User: The target is a bacterial rhodanese domain-containing protein.

Its sequence: MSLKNITPEQAKQILESDGTAVYIDVRTEPEFVNGHVPKAVNIPVVWPDPATRQMKPNPDFVNVVSAHFSKGKRIIVGCQAGGRSQFAAELLTQDGFEDVSNMQGGFGGARDPMGRVIAPGWSQLGFPVEMESPPDRSYASLQKNVG

The starting 66-residue minibinder: NELEEILRELEELLENNGGFSRKEMVAEFLRFAKAYRKTRSPKDEEIRKEIIEILREEFEEMGVFD

The predicted pose of the binder on its target:
């Protein structure tokens, strides 16, 4: 199965029309609580090391996803701009997830070094935004089922 | 053990060409993630830290954290 890249418009259409699809927000917990795609679950693929403040990959990412979703689940992954979620999509696809799409532009939009928008993001397009971290969709809750 | 094998392979890749392809990095990280929780010795913890640091540096160069 090859990885698919989709636009936020396509992601919105899928999420509104297919109640079995899930959006996985792979951003950090603080980013998630400050605004995310409605009904998203938060499973960070990278986060800052509290001791060094350097970003590091989350070695539990695939295990947490696998604990909650079958390999046949329709999954859309997204981050802030698209880079972290591209990595997340590659990990899931290589682990055998059959229907994984990366949302290009992410939540906030992809920009060049000059700050110009290269690919618009979910929030930039004015789509609905949910705030805070609902208890059943937070990473703290989701990681509890990983042995 | 498998963590030691993963570390050795990563060190060889760094020595032979100073880097990894993106496909190699995804494969090595997934292998590490599957081995990550299997061992609990203090030595295994140090090996995990070394592996994570190598992977972190390569992911930064690839723009994964962007």
């Amino acid at each position: 199965m090859s990885l698919k890249n989709i636009t936020p418009e396509q992601a919105k259409q899928i999420l509104e029309s297919d109640g079995t699809a899930v959006y996985i927000d792979v951003r950090t917990e603080p980013e998630f609580v400050n605004g995310h795609v409605p009904k998203a679950v938060n499973i960070p693929v990278v986060w800052p090391d509290p001791a060094t403040r350097q970003m590091k990959p989350n070695p539990d990412f695939v295990n947490v996803v696998s604990a909650h979703f079958s390999k046949g689940k329709r999954i859309i992954v997204g981050c802030q701009a698209g880079g972290r979620s591209q990595f997340a999509a590659e990990l899931l696809t290589q682990d055998g997830f059959e229907d994984v799409s990366n949302m290009q532009g992410g939540f906030g939009g992809a920009r060049d070094p000059m700050g110009r928008v290269i690919a618009p993001g979910w929030s930039q397009l004015g789509f609905p935004v949910e705030m805070e971290s609902p208890p059943d969709r937070s990473y703290a809750s989701l990681q509890k089922n990983v042995g | 053990n498998e963590l030691e094998e993963i570390l050795r392979e990563l060190e060889e890749l760094l020595e032979n060409n100073g880097g990894f392809s993106r496909k190699e990095m995804v494969a090595e990280f997934l292998r590490f993630a599957k081995a990550y929780r299997k061992t609990r010795s203090p030595k295994d913890e140090e090996i995990r830290k070394e592996i994570i640091e190598i992977l972190r540096e390569e992911f930064e160069e690839m723009g994964v954290f962007d």

What site does the binder cover?

Reply: It covers a hydrophobic patch formed by target P57, P59, F87 and L91, bordered by acidic D60, E90 and D95. Every structure and binding outcome here is a computed prediction, not a measurement.

User: Round 1 mutates the binder with R22P, F29R and F59M. What happens?

Reply: Predicted binding is far weaker, with no reliable placement. Binder R22 had paired with target E90, and both phenylalanines touched target P57 and F87. Proline may distort helix 2, while arginine brings charge into a greasy patch.

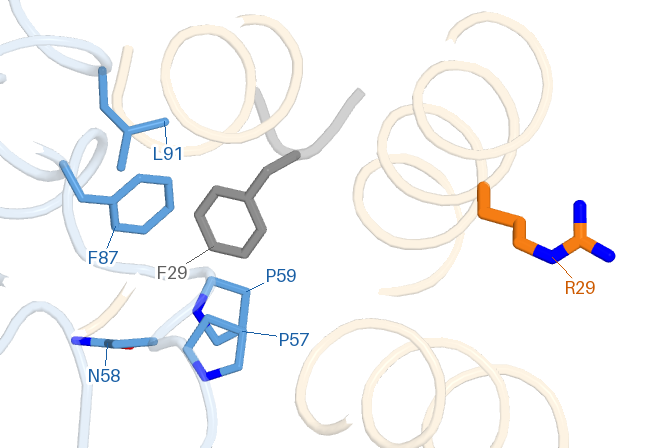
F29R overlaid on the earlier pose near target P57 and F87, with the old side chain gray, the new orange and target residues blue. These views use one predicted model apiece and draw its polar contacts as dashes; only those that persist from model to model count as bonds in the text.

User: What about L30Y, K34R and R56S?

Reply: Predicted binding is about level, so the start remains our baseline, the best design so far. Binder Y30 leaves target V62 but hydrogen-bonds to D95, perhaps offsetting position 34's lost salt bridge. Binder S56 touches target K56 instead of Q54 and M55.

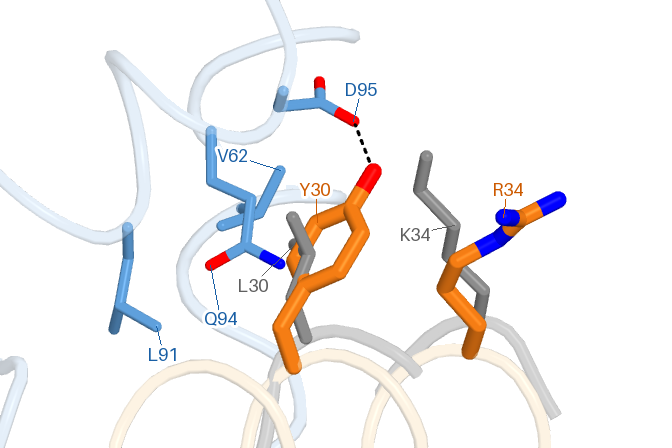
L30Y and K34R beside target V62, Q94 and D95.

User: And R22W with F29L?

Reply: This variant is less likely to bind, by the model. Tryptophan lies against target Q86, F87 and E90 but gives up the salt bridge, and the smaller leucine misses target P59. Either loss could matter.

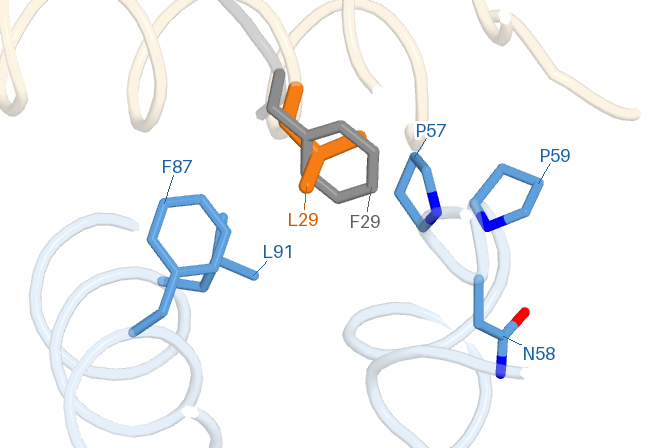
F29L among target P57, P59, F87 and L91.

User: How do S21T and R40K fare?

Reply: Expected binding hardly moves. Neither loop position holds a lasting contact with the target, before or after.

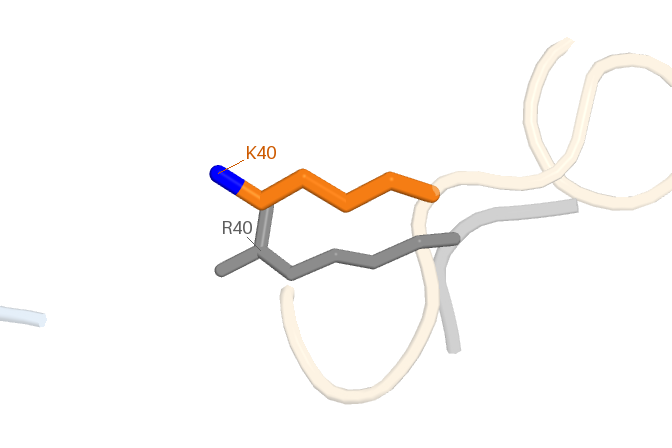
R40K, with no target residue close enough to draw.

User: Round 5 tries L30N and F32W.

Reply: Binding becomes much less likely, and the model cannot place the binder with confidence. Binder L30 had rested on target V62, Q94 and D95, and binder F32 on target P59. Asparagine sacrifices hydrophobic surface, and tryptophan may crowd its neighbours.

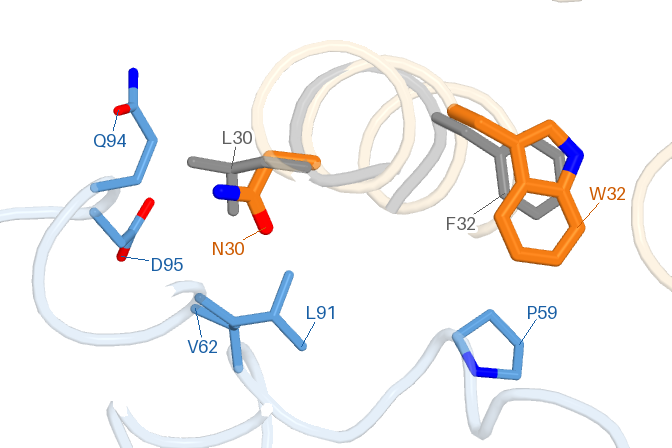
L30N and F32W near target P59, V62 and Q94.

User: What do L30I and F59Y do?

Reply: They weaken predicted binding. Isoleucine trades target D95 for L91, tyrosine keeps target P57 and F87, and binder F29 loses target F87. Even similar side chains may disturb the packing nearby.

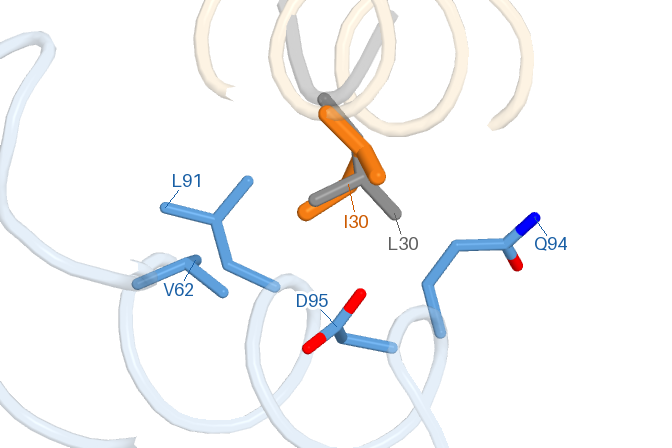
L30I beside target V62, L91 and Q94.

User: And L30Y, R37Y and D66T?

Reply: Modelled binding is far weaker, with no dependable pose. Tyrosine cannot replace binder R37's salt bridge to target D60, while binder D66 had only grazed target G83 and R84. Since L30Y was tolerated in round 2, the other mutations or the combination look more suspect.

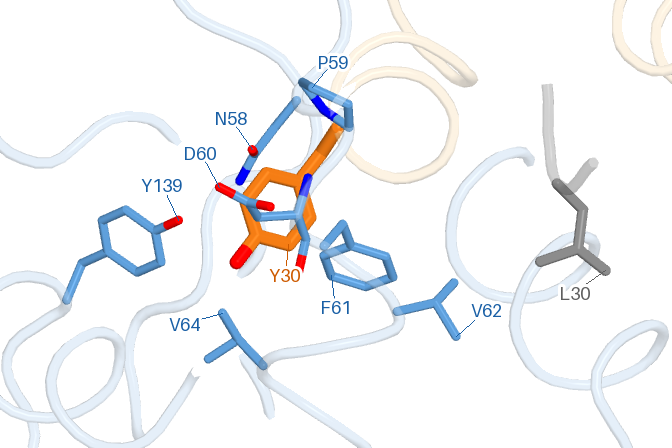
L30Y overlaid on the earlier pose, with target P59, D60 and V62.

User: Round 8 brings F29W, R56F and V64W.

Reply: The model finds this much less likely to bind. Binder W29 touches target N58 in place of P59, and binder F56 adds target K56. Binder W64 still meets target F87, but the backbone hydrogen bond to target R84 disappears. The bulkier rings may shift the fit.

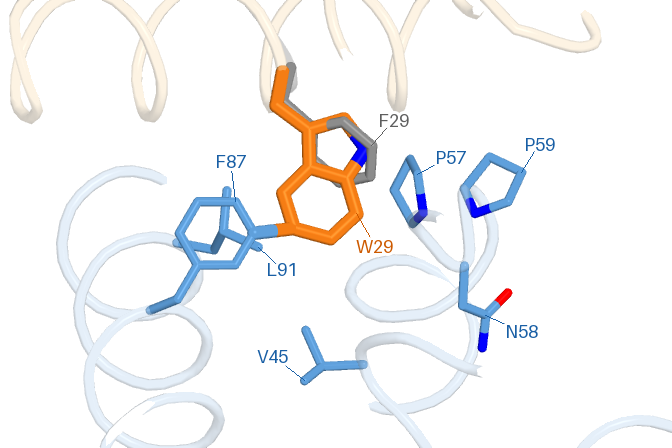
F29W among target P57, N58, P59 and F87.

User: What comes of A33P with Y36K?

Reply: Far weaker predicted binding, and no trustworthy placement. Binder A33 had brushed target P59 and N63, and binder Y36 leaned on that same proline. A proline within helix 2 probably disrupts it, while lysine removes an aromatic face.

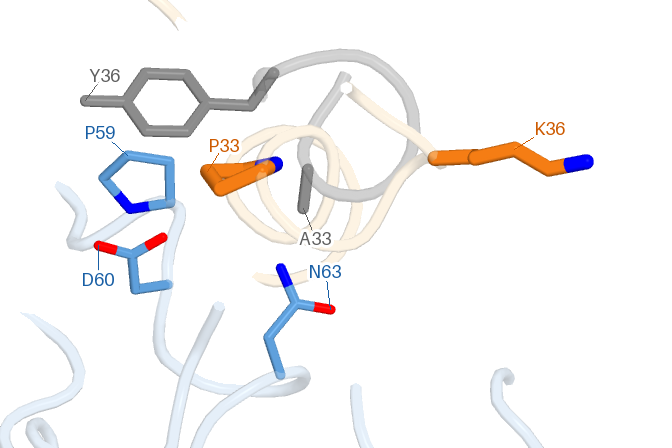
Y36K and A33P overlaid on the earlier pose near target P59, D60 and N63.

User: What comes of M25L with A33G?

Reply: Predicted binding is stronger, and both mutations enter the baseline. Binder L25 reaches target F87, where methionine had no stable contact. Binder G33 forms a backbone hydrogen bond to target N63, which alanine only skimmed. Elsewhere, binder F29 gains target N58, and binder R37 settles against target D60 and V146. Removing the methyl group may let the helix sit closer, though neither mutation is tested alone.

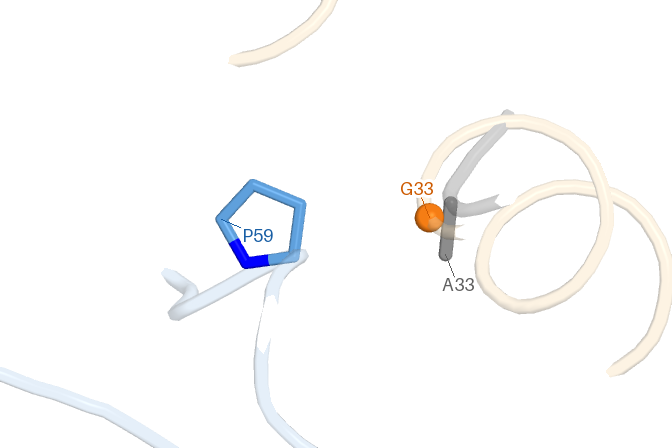
A33G beside target P59.

User: Round 11 applies L30R, G33N and V64Q to that baseline.

Reply: By the model, it is far less likely to bind. Binder R30 pairs with target D95 but leaves V62 and L91, and binder N33 adds hydrogen bonds to the target backbone at P59, F61 and V62. Binder Q64 loses target R84 and F87, and binder F29 loses target P59. The new polar bonds apparently cannot repay those losses.

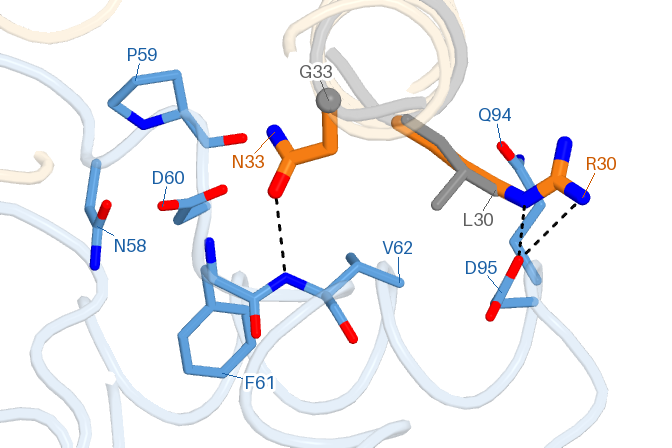
G33N and L30R near target P59, F61, V62 and D95.

User: And L30N with L55N?

Reply: Predicted binding drops sharply. Binder N30 swaps leucine's packing for hydrogen bonds to target Q94 and the L91 backbone. Position 55 still only grazes target P57, which binder I52 no longer contacts. As in round 5, a small polar residue seems ill-suited to position 30, although it is never the sole change.

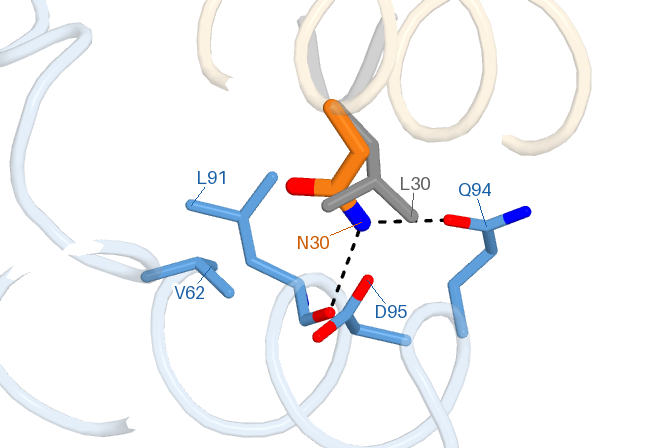
L30N beside target V62, L91 and Q94.

User: How about R22K and F59K?

Reply: Computed binding is much weaker. Binder K22 preserves the salt bridge to target E90, but binder K59 loses target P57 and F87, keeping only V46. Binder F65 also leaves target V46 and M55. Charge in this hydrophobic cluster is the likelier cause.

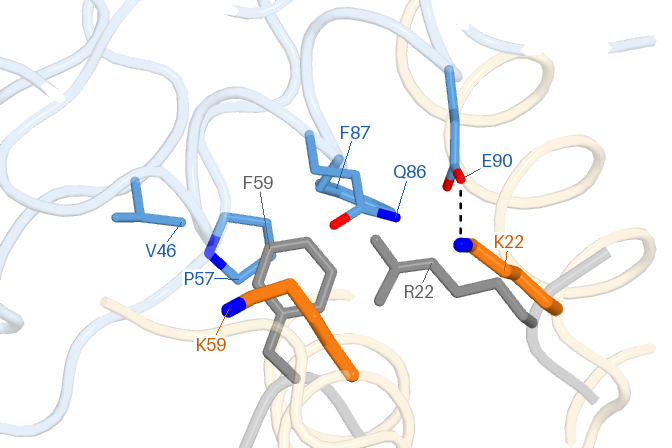
F59K and R22K with target V46, P57, F87 and E90.

User: Round 14 combines R22K, R37S and R56L.

Reply: This design is far less likely to bind, the model suggests. Lysine again holds target E90. Serine forfeits the salt bridge to target D60 and the hydrogen bond to the V146 backbone, while leucine loses the hydrogen bond to target Q54 and most nearby packing. Arginine's reach and polar tip plausibly help at these edges, although R56S was tolerated on the earlier baseline.

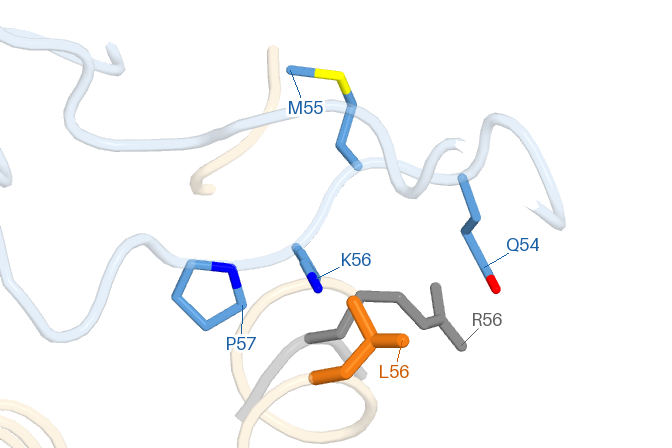
R56L beside target Q54, M55, K56 and P57.

User: What about L10M, L55I and D66N?

Reply: The model rates this more likely to bind, and all three carry forward. Binder I55 rests against target P57, which leucine merely brushed. Binder N66 forms a backbone-to-backbone hydrogen bond with target G83, where aspartate made only glancing contact. Position 10 stays off the interface. Either new contact could explain the gain.

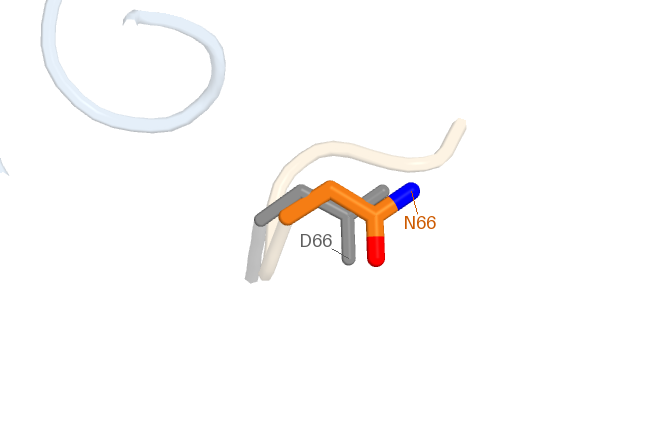
D66N, with no target residue near enough to show.

User: And E11Q with F65L?

Reply: Predicted binding is essentially unchanged, so the baseline stands. Position 11 has no steady target contact either way. Binder L65 keeps target V46 and M55, suggesting a ring is unnecessary there. Binder R56 loses its hydrogen bond to target Q54 without evident cost.

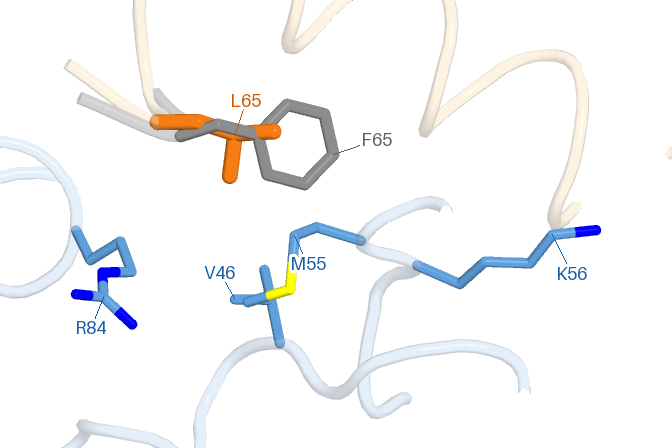
F65L near target V46 and M55.

User: Which design is best overall?

Reply: The round 15 design, carrying L10M, M25L, A33G, L55I and D66N. Its predicted binding is far stronger than the start's, and its interface is modelled with confidence.

Its sequence: NELEEILREMEELLENNGGFSRKELVAEFLRFGKAYRKTRSPKDEEIRKEIIEIIREEFEEMGVFN

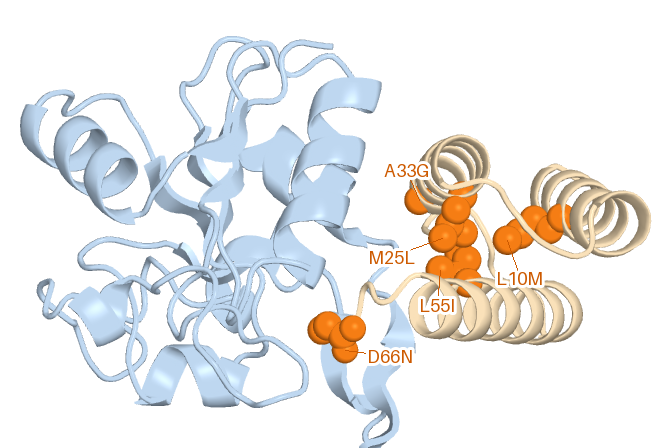
The final complex, with the target pale blue, the binder pale orange and side chains that differ from the start as orange spheres.

User: What does this target want from a binder?

Reply: The predictions favor hydrophobic cover for target P57, P59, F87 and L91. Binder L25, V26, F29, L30, F32 and Y36 supply it from helix 2, and I52, I55 and F59 from helix 3, with tiny glycine at 33. Around the rim, they favor positive charges at binder 22, 34 and 37, facing target E90, D95 and D60 respectively. In the tail, binder V64 and N66 bond to the target backbone, and position 65 takes phenylalanine or leucine.

Because mutations came in groups, the warnings are inferences. The predictions disfavor prolines in helix 2, charge at binder 29 or 59, resizing F29, replacing V64 or R37, and trading hydrophobic packing for extra hydrogen bonds.